Mutations in a 65-residue minibinder against the flavin reductase RutF of Micromonospora

The target is the flavin reductase (DIM6/NTAB) family NADH-FMN oxidoreductase RutF from Micromonospora, possibly a single domain of it. The structures and the binding outcomes described here are all computed, and none has been measured.

Target sequence: MNEPPPAPASHQPLRPLWVCRIDAYPWPCADARLHLTAEFRGRTLALTLFLATHYVEALGDLHTIDPELGAPPDSRVLYERFLGWVPVRRHE
Starting binder sequence: NENGETEEERRRRERREELLRAAFEAFELVFRSIEEKGLKSPETRRLQRDFLTKANEYVAFAKSQ

The predicted pose of the binder on its target:
């Protein structure tokens, strides 16, 4: 990606709640998924790694929020949210 | 050289692949530690930090290209 940095107009997560800064859906939102798919075309392992880092950070953030505001998501549910939409690769 | 890859290009490719593998190996350790010891275990938290360090190293290296 050349000149535009991750600007506020992009579909980036808003921590610590991990909603999309643009549309307020849980990140990665539909638009974020489309953008990431295009950005990482041909590099599915790199996309998976990128999302794995976000998953780990979201686990930490969502499990530190006051539980009286709501139970944090189960780690498997969060895994499916962050990583479950990425196509399966048989690439070695 | 017309053979398509200089020695420096080969070293960069091999280092990029090594960093990627190391990051995924670290992620597997995080996943296993969550299952065996729980998310709040100090070992799981240590492994999460190690994974993030390795993943960020890969990203920084990949962006420098």
């Amino acid at each position: 990606m050349n000149e535009p940095p991750p600007a506020p107009a992009s579909h980036q997560p808003l921590r610590p709640l991990w909603v999309c800064r643009i549309d307020a859906y849980p990140w990665p939102c539909a638009d974020a998924r489309l953008h990431l798919t295009a950005e990482f075309r041909g590099r599915t392992l790199a996309l998976t790694l990128f999302l794995a880092t976000h998953y780990v950070e979201a686990l930490g953030d969502l499990h530190t929020i006051d539980p009286e505001l709501g139970a944090p998501p189960d780690s498997r549910v969060l895994y499916e949210r962050f990583l479950g939409w990425v196509p399966v690769r048989r690439h070695e | 050289n017309e053979n398509g890859e200089t020695e420096e290009e080969r070293r960069r490719r091999e280092r990029r692949e090594e960093l990627l593998r190391a990051a995924f190996e670290a992620f597997e350790l995080v996943f296993r530690s969550i299952e065996e010891k729980g998310l709040k275990s100090p070992e799981t938290r240590r492994l999460q930090r190690d994974f993030l360090t390795k993943a960020n190293e890969y990203v920084a290296f990949a962006k420098s290209q």

The first mutant carries F27A + Q48N, with the starting binder as the running best. Phe27, in the binder's first helix, packs against target residues Ala52, Tyr55, Val56, Tyr79 and Leu83. Gln48, in the second helix, rests on target Val56. Modeling suggests that, upon F27A + Q48N, the binder loses much of its affinity for the target, so the starting binder remains the running best. The mutant has no well-defined predicted placement, and new contacts for Ala27 and Asn48 cannot be read. A likely reason is that alanine is too small to replace the broad nonpolar surface of phenylalanine, although the shortened residue 48 may contribute.

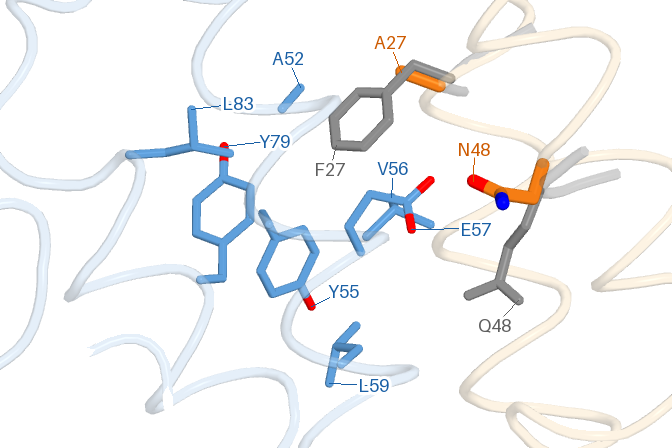
Close-up of F27A + Q48N, with the old side chains in gray, the new ones in orange and target residues, including Ala52, Tyr55, Val56, Tyr79 and Leu83, in blue. Throughout, dashed lines are the polar contacts of just the one model drawn; the discussion ignores those that don't recur across predictions.

The next mutant carries A23K + F24I, two neighboring mutations in the first helix. In the running best, Ala23 packs on target Leu49, and Phe24 covers target Leu45, Thr48 and Leu49. After A23K + F24I, the binder likely binds far more loosely, and neither mutation is kept. The model does not settle on a dependable position for this mutant, so the contacts of Lys23 and Ile24 remain unknown. Placing a charged lysine where a small nonpolar residue faced a leucine is a plausible cause, but the pair does not show how much Ile24 contributes.

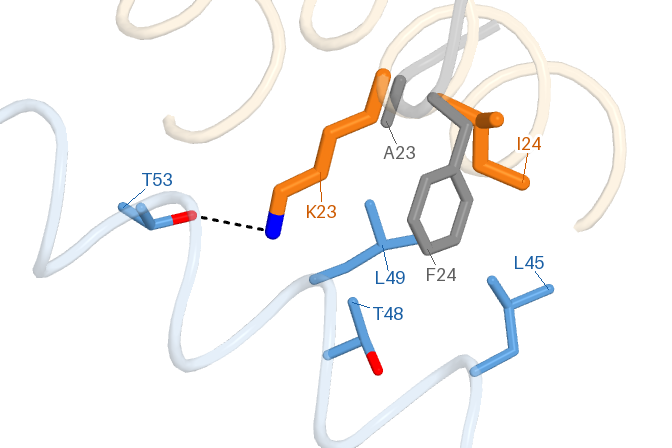
Close-up of A23K + F24I, with target residues Leu45, Thr48, Leu49 and Thr53 drawn.

The mutant A23F + L39A changes the first helix and the loop that follows it. Ala23 packs on target Leu49, while Leu39, in the loop, packs on target Leu59 and His63. Introducing A23F + L39A into the binder is predicted to decrease its affinity for the target, and the running best stays as it is. The binder now sits differently on the target. Phe23 packs on target Ala52, Tyr55 and Val56, three residues that Phe27 touches in the running best, and Ala39 makes no lasting contact. The bulk of Phe23 may be hard to fit without a shift of the binder, though the loss of the leucine side chain in the loop could also matter.

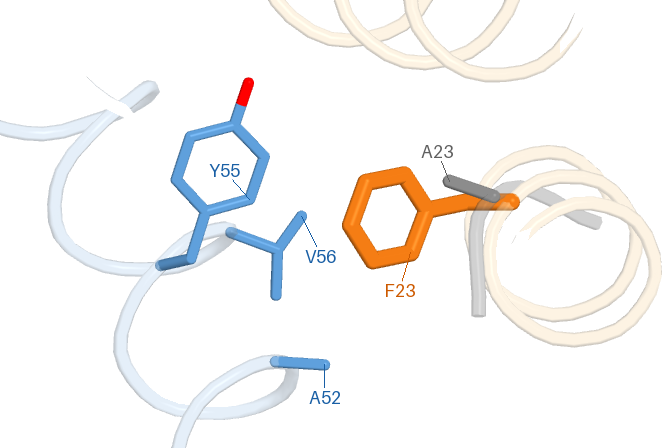
Close-up of A23F, with the old binder laid onto the new pose and target residues Ala52, Tyr55 and Val56 drawn.

F27I is a single mutation, and it acts on the same Phe27 that packs against target Ala52, Tyr55, Val56, Tyr79 and Leu83. Relative to the running best, F27I is predicted to make the binder a far poorer binder of the target, and it is not carried forward. No reliable arrangement of the mutant emerges, so Ile27 cannot be assigned any contacts. Isoleucine is nonpolar but smaller than phenylalanine and not aromatic. The result therefore suggests that greasiness alone does not meet the need at this position.

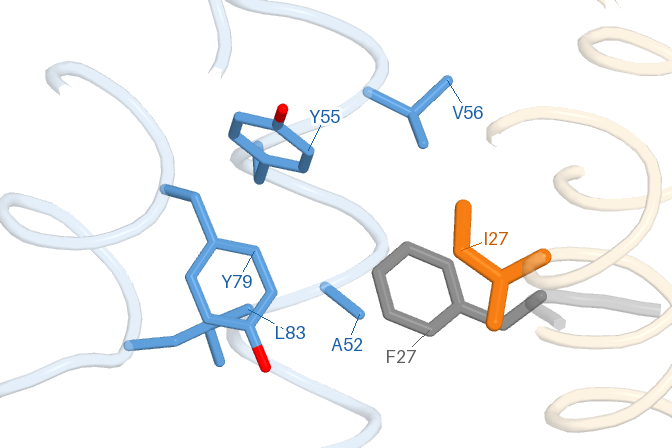
Close-up of F27I, with target residues Ala52, Tyr55, Val56, Tyr79 and Leu83 drawn.

Y58H is a single mutation in the second helix, where Tyr58 packs on target Ala46 and Leu49. Modeling suggests that, upon Y58H, the binder gains affinity for the target. The mutation is carried forward, and the binder with His58 becomes the running best. His58 still packs on target Leu49 but no longer on Ala46. The contacts do not explain the gain, since the new residue touches less of the target than the old one. What the model does show is that the smaller, more polar histidine is tolerated beside Leu49.

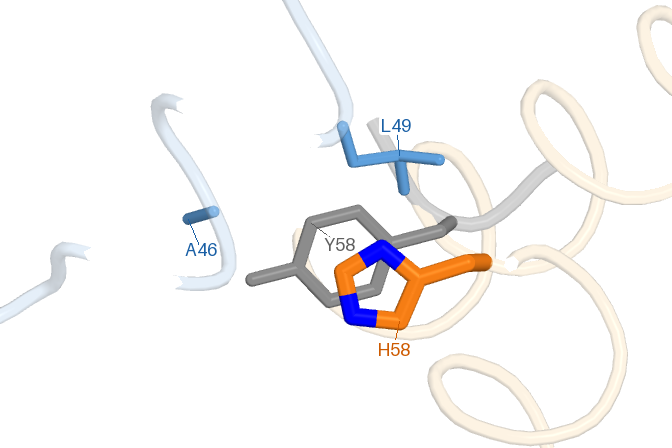
Close-up of Y58H, with target residues Ala46 and Leu49 drawn.

The mutant E35L + L39G alters the first helix and the loop after it. Glu35 forms a salt bridge with target Arg76, and Leu39 packs on target Leu59 and His63. After E35L + L39G, the binder likely binds much more loosely, and both mutations are dropped. The predicted pose shifts, and neither Leu35 nor Gly39 holds a lasting contact with the target. Leucine carries no charge to pair with an arginine, and glycine has no side chain to pack, so each change plausibly removes an anchor. The two losses cannot be weighed separately.

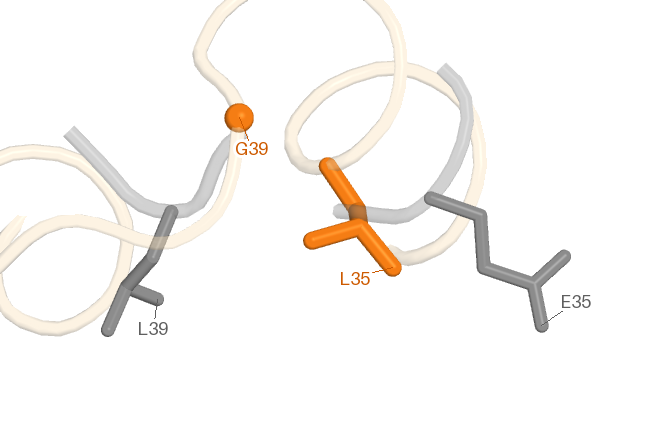
Close-up of E35L + L39G, with the old binder laid onto the new pose and no target residue close enough to be drawn.

F27H returns to Phe27, whose ring still lies against target Ala52, Tyr55, Val56, Tyr79 and Leu83. Introducing F27H into the binder is predicted to decrease its affinity for the target sharply, and Phe27 is retained. The model gives no trustworthy placement for this mutant, leaving the surroundings of His27 undefined. Histidine keeps an aromatic ring, but a smaller and more polar one. That is a likely handicap among largely nonpolar neighbors.

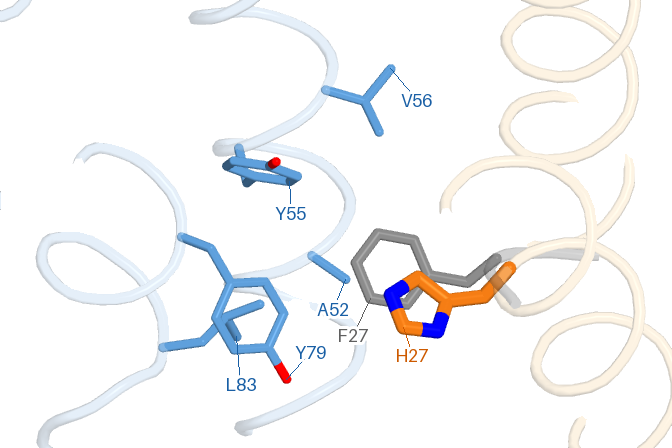
Close-up of F27H, with the mutant laid onto the earlier design's pose and target residues Ala52, Tyr55, Val56, Tyr79 and Leu83 drawn.

I34F is a single mutation near the end of the first helix. Ile34 makes only light contact with target Tyr55, Leu59 and Ser75 in the running best. Relative to the running best, I34F is predicted to make the binder a far poorer binder of the target, and isoleucine stays. The mutant's position on the target is not resolved with any certainty, so no contacts can be given for Phe34. Both residues are nonpolar, which points to size as the likely problem: the larger ring may not fit the space available.

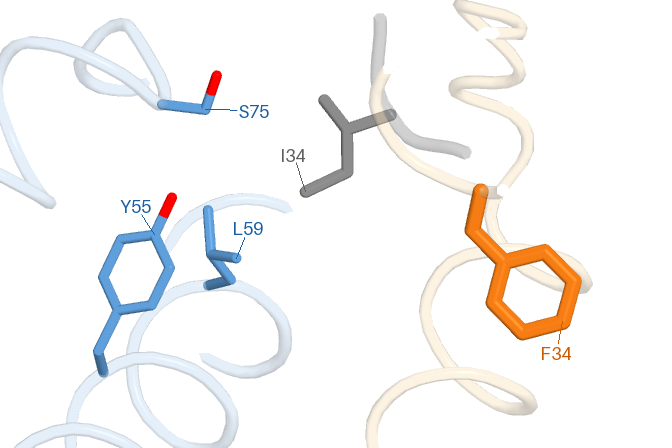
Close-up of I34F, with the mutant laid onto the earlier design's pose and target residues Tyr55, Leu59 and Ser75 drawn.

F24V alters Phe24 alone, the first-helix residue that packs on target Leu45, Thr48 and Leu49. Modeling suggests that, upon F24V, the binder loses much of its affinity for the target, and the mutation is not kept. Once more the prediction yields no firm pose, and the contacts of Val24 are unknown. Valine is nonpolar but considerably smaller than phenylalanine, so it probably covers these three target residues poorly.

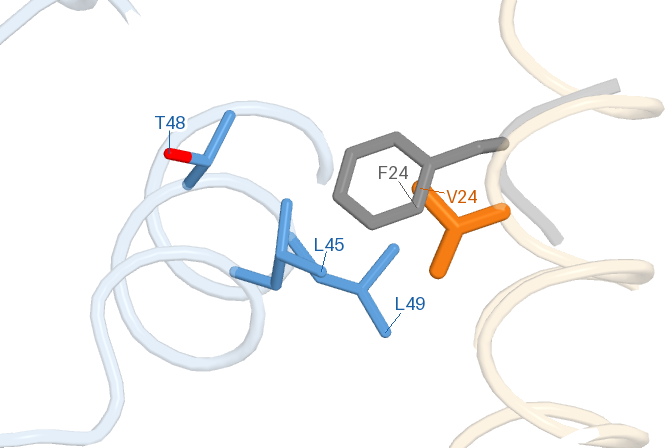
Close-up of F24V, with the mutant laid onto the earlier design's pose and target residues Leu45, Thr48 and Leu49 drawn.

The mutant L39K + R45N pairs a loop mutation with one in the second helix. Leu39 packs on target Leu59 and His63, whereas Arg45 has no lasting contact with the target. After L39K + R45N, the binder likely binds far more loosely, and the running best is unchanged. Lys39 now forms a hydrogen bond to the backbone of target Pro73, and the neighboring Lys40 of the binder packs on target His63. Asn45, like Arg45, touches nothing steadily. The new hydrogen bond apparently does not repay the loss of leucine's nonpolar packing, although a contribution from R45N cannot be excluded.

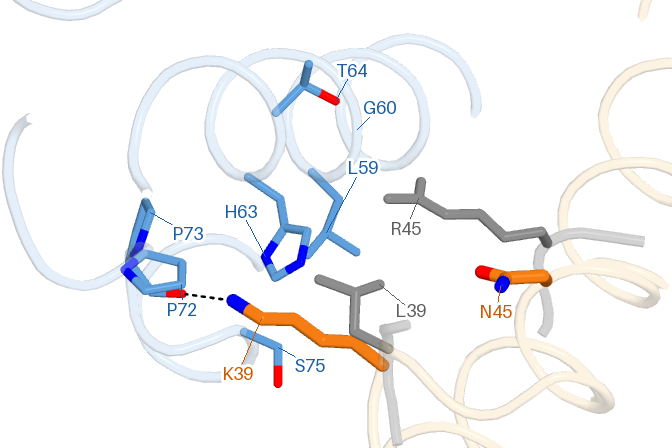
Close-up of L39K + R45N, with target residues including Leu59, His63, Pro72 and Pro73 drawn.

The mutant F51W + L52A changes two adjacent residues in the second helix. Phe51 packs on target Leu49, Ala52, Thr53 and Val56, and Leu52 packs on target Thr53, Val56 and Glu57. Introducing F51W + L52A into the binder is predicted to decrease its affinity for the target greatly, and neither mutation is carried forward. Trp51 keeps Ala52, Thr53 and Val56 but gives up Leu49, while Ala52 of the binder has no steady contact. Elsewhere, the binder's Ile34 gains packing on target Leu59, but Leu39 loses His63, and both Ala55 and His58 lose Leu49. The short alanine probably cannot reach what leucine covered, though the larger Trp51 may share in the loss.

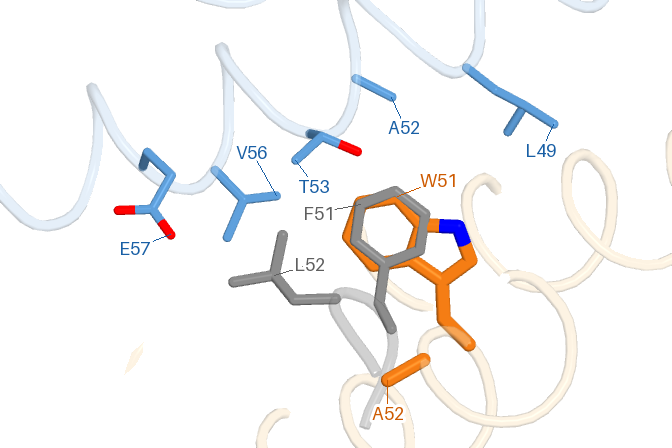
Close-up of F51W + L52A, with target residues Leu49, Ala52, Thr53, Val56 and Glu57 drawn.

The mutant F24V + F27L replaces both first-helix phenylalanines. Phe24 packs on target Leu45, Thr48 and Leu49, and Phe27 on target Ala52, Tyr55, Val56, Tyr79 and Leu83. Relative to the running best, F24V + F27L is predicted to make the binder a far poorer binder of the target, and both phenylalanines remain. The model cannot place this mutant dependably, so neither new residue has readable contacts. The loss of two aromatic side chains likely leaves much less nonpolar surface on the target. F24V is already predicted to be costly alone, so the effect of Leu27 is not isolated.

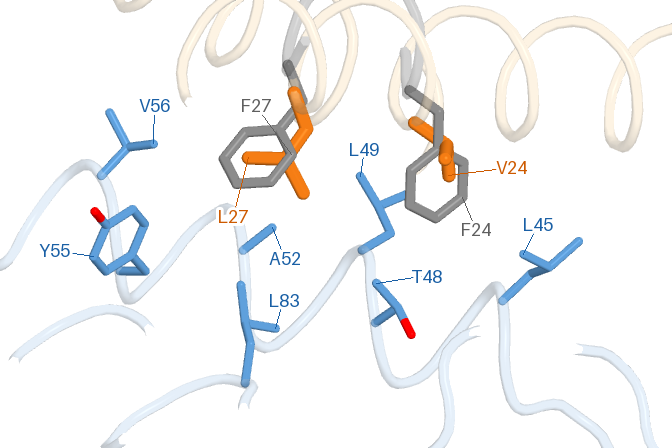
Close-up of F24V + F27L, with target residues including Leu45, Leu49, Ala52, Tyr55 and Val56 drawn.

The mutant F27M + K40M combines a first-helix mutation with one in the loop. Phe27 has the same five target neighbors as before, and Lys40 only grazes target His63. Modeling suggests that, upon F27M + K40M, the binder loses much of its affinity for the target, and the running best stands. The predicted placement is too uncertain to give contacts for either methionine. Methionine is long and nonpolar but lacks an aromatic ring, which may be what Tyr55 and Tyr79 of the target favor. K40M remains a possible contributor.

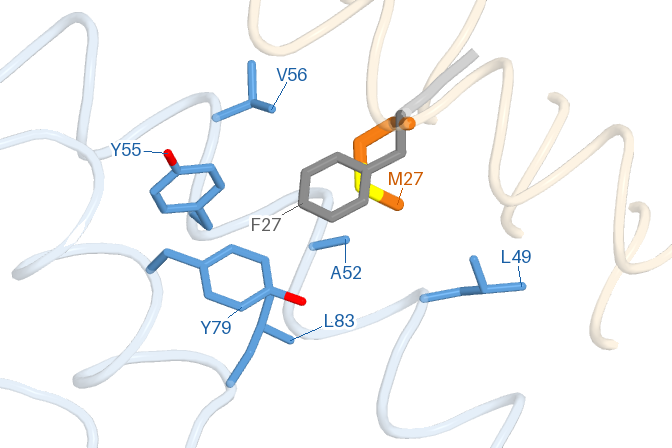
Close-up of F27M, with target residues including Ala52, Tyr55, Val56, Tyr79 and Leu83 drawn.

The mutant R15K + F24L has both mutations in the first helix. Arg15 has no steady contact with the target, and Phe24 packs on target Leu45, Thr48 and Leu49. After R15K + F24L, the binder is predicted to bind more tightly, and both mutations are carried into the new running best. Lys15 remains clear of the target and keeps the positive charge. Leu24 packs on the same three residues as Phe24 did, and the binder's Leu20 gains contact with target Ala46. Leucine, nonpolar and somewhat smaller than phenylalanine, may simply fit better here, but the pair does not separate its effect from that of Lys15.

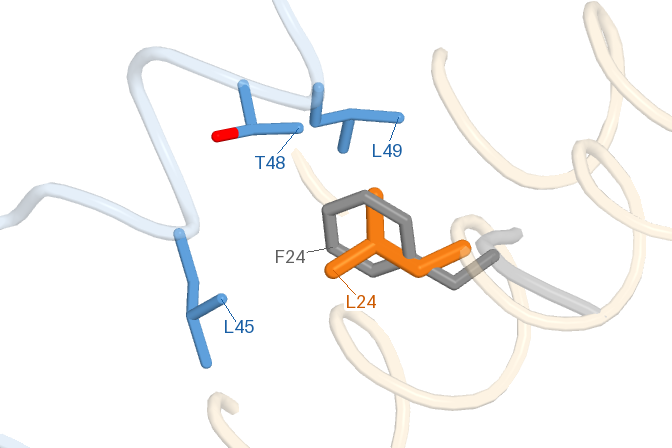
Close-up of F24L, with target residues Leu45, Thr48 and Leu49 drawn.

The mutant A23Q + L52I touches both helices. Ala23 packs on target Leu49, and Leu52 packs on target Thr53 in the current running best. Introducing A23Q + L52I into the binder is predicted to decrease its affinity for the target greatly, and neither mutation is kept. Gln23 still packs on Leu49, and Ile52 packs on target Val56 and Glu57 instead of Thr53. Around them, Leu20 loses target Leu45, and Phe51 and Ala55 both lose target Leu49. The larger, polar glutamine may disturb the nonpolar packing around Leu49, but L52I could be equally responsible.

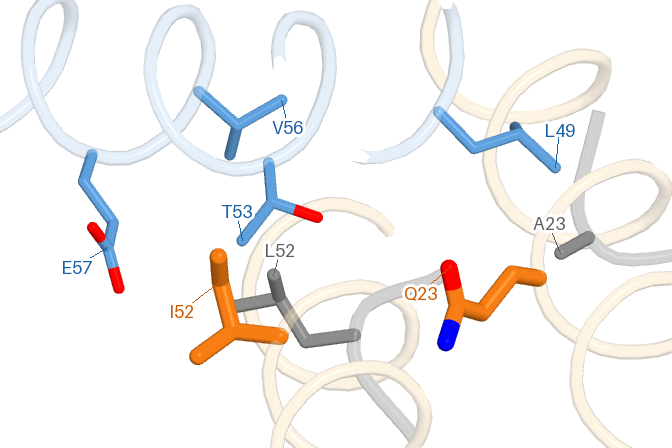
Close-up of A23Q + L52I, with target residues Leu49, Thr53, Val56 and Glu57 drawn.

The mutant F31Y + A55S places one mutation in each helix. Phe31 packs on target Tyr79, and Ala55 packs on target Leu49. Relative to the running best, F31Y + A55S is predicted to make the binder a better binder of the target, and both mutations are carried forward. Tyr31 still packs on Tyr79. Ser55 forms a hydrogen bond to target Thr53 in place of the packing on Leu49, while Leu52 of the binder no longer packs on Thr53. The serine hydroxyl offers a polar partner that alanine lacks, which may help, but the share of each mutation is unknown.

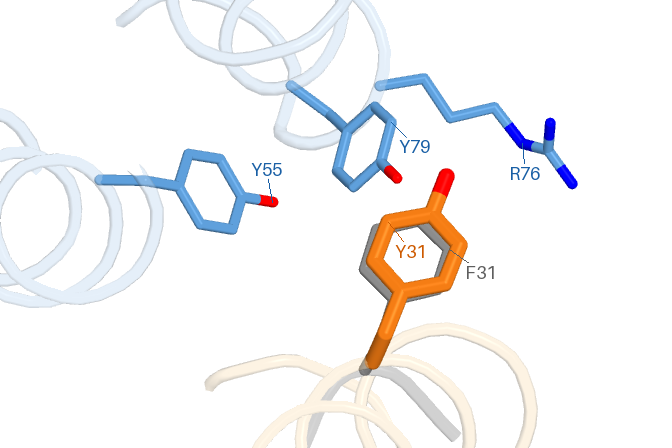
Close-up of F31Y, with target residues Tyr55, Arg76 and Tyr79 drawn.

The mutant L39P + K40H changes two adjacent loop residues. Leu39 packs on target Leu59 and His63, and Lys40 has no lasting contact in the running best. Modeling suggests that, upon L39P + K40H, the binder retains its affinity for the target; the pair is not carried forward. Pro39 packs on the same two residues as Leu39. His40 forms a hydrogen bond to target His63 and packs on it, and the binder's Ile34 gains packing on target Tyr55. Proline is also nonpolar, which probably lets it stand in for leucine, while the added contacts bring no predicted gain.

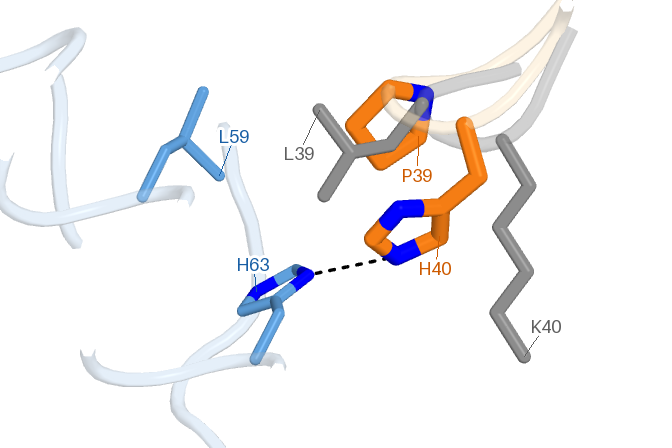
Close-up of L39P + K40H, with target residues Leu59 and His63 drawn.

The overall best is therefore the binder that carries R15K, F24L, F31Y, A55S and Y58H. It is predicted to bind far better than the starting binder, and its modelled interface is well defined.

Overall best binder sequence: NENGETEEERRRREKREELLRAALEAFELVYRSIEEKGLKSPETRRLQRDFLTKSNEHVAFAKSQ

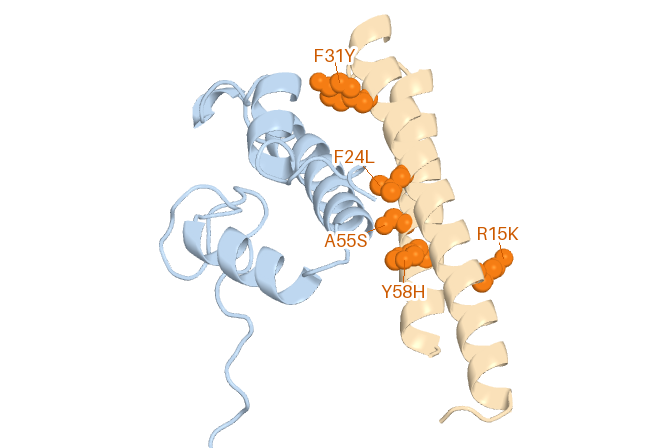
The whole final complex, with the target in pale blue, the binder in pale orange and the side chains that differ from the start shown as orange spheres.

Taken together, the predictions favor a binder that lays two helices against a largely nonpolar surface of this target. Position 27 carries the clearest demand. Phenylalanine suits target Ala52, Tyr55, Val56, Tyr79 and Leu83, and isoleucine or histidine alone is predicted to be very costly. Alanine, leucine and methionine also fare badly, though each comes with another mutation. Position 24 needs a nonpolar side chain of the right size and shape over Leu45, Thr48 and Leu49: leucine is accepted alongside R15K, whereas valine alone is not, and isoleucine appears only in a much weaker pair.

Position 23 appears best left small, since lysine, phenylalanine and glutamine all accompany losses, but never alone. At position 34, isoleucine is preferred to the bulkier phenylalanine. In the second helix, Phe51 and Leu52 supply nonpolar cover around Ala52, Thr53 and Val56, and the paired mutations there argue for leaving them in place without showing which matters more. Modest polarity is compatible with this helix at position 58, where histidine alone is favored, and probably at position 55, where serine can reach Thr53.

At the periphery, a nonpolar residue at position 39, leucine or proline, suits Leu59 and His63, while alanine, glycine and lysine appear in weaker mutants. An acidic residue at position 35 can pair with Arg76, and an aromatic one at position 31 can pack on Tyr79. The main things to avoid are trimming or polarizing Phe27, crowding position 34 and probably position 23, and counting on a new hydrogen bond to make up for lost nonpolar packing.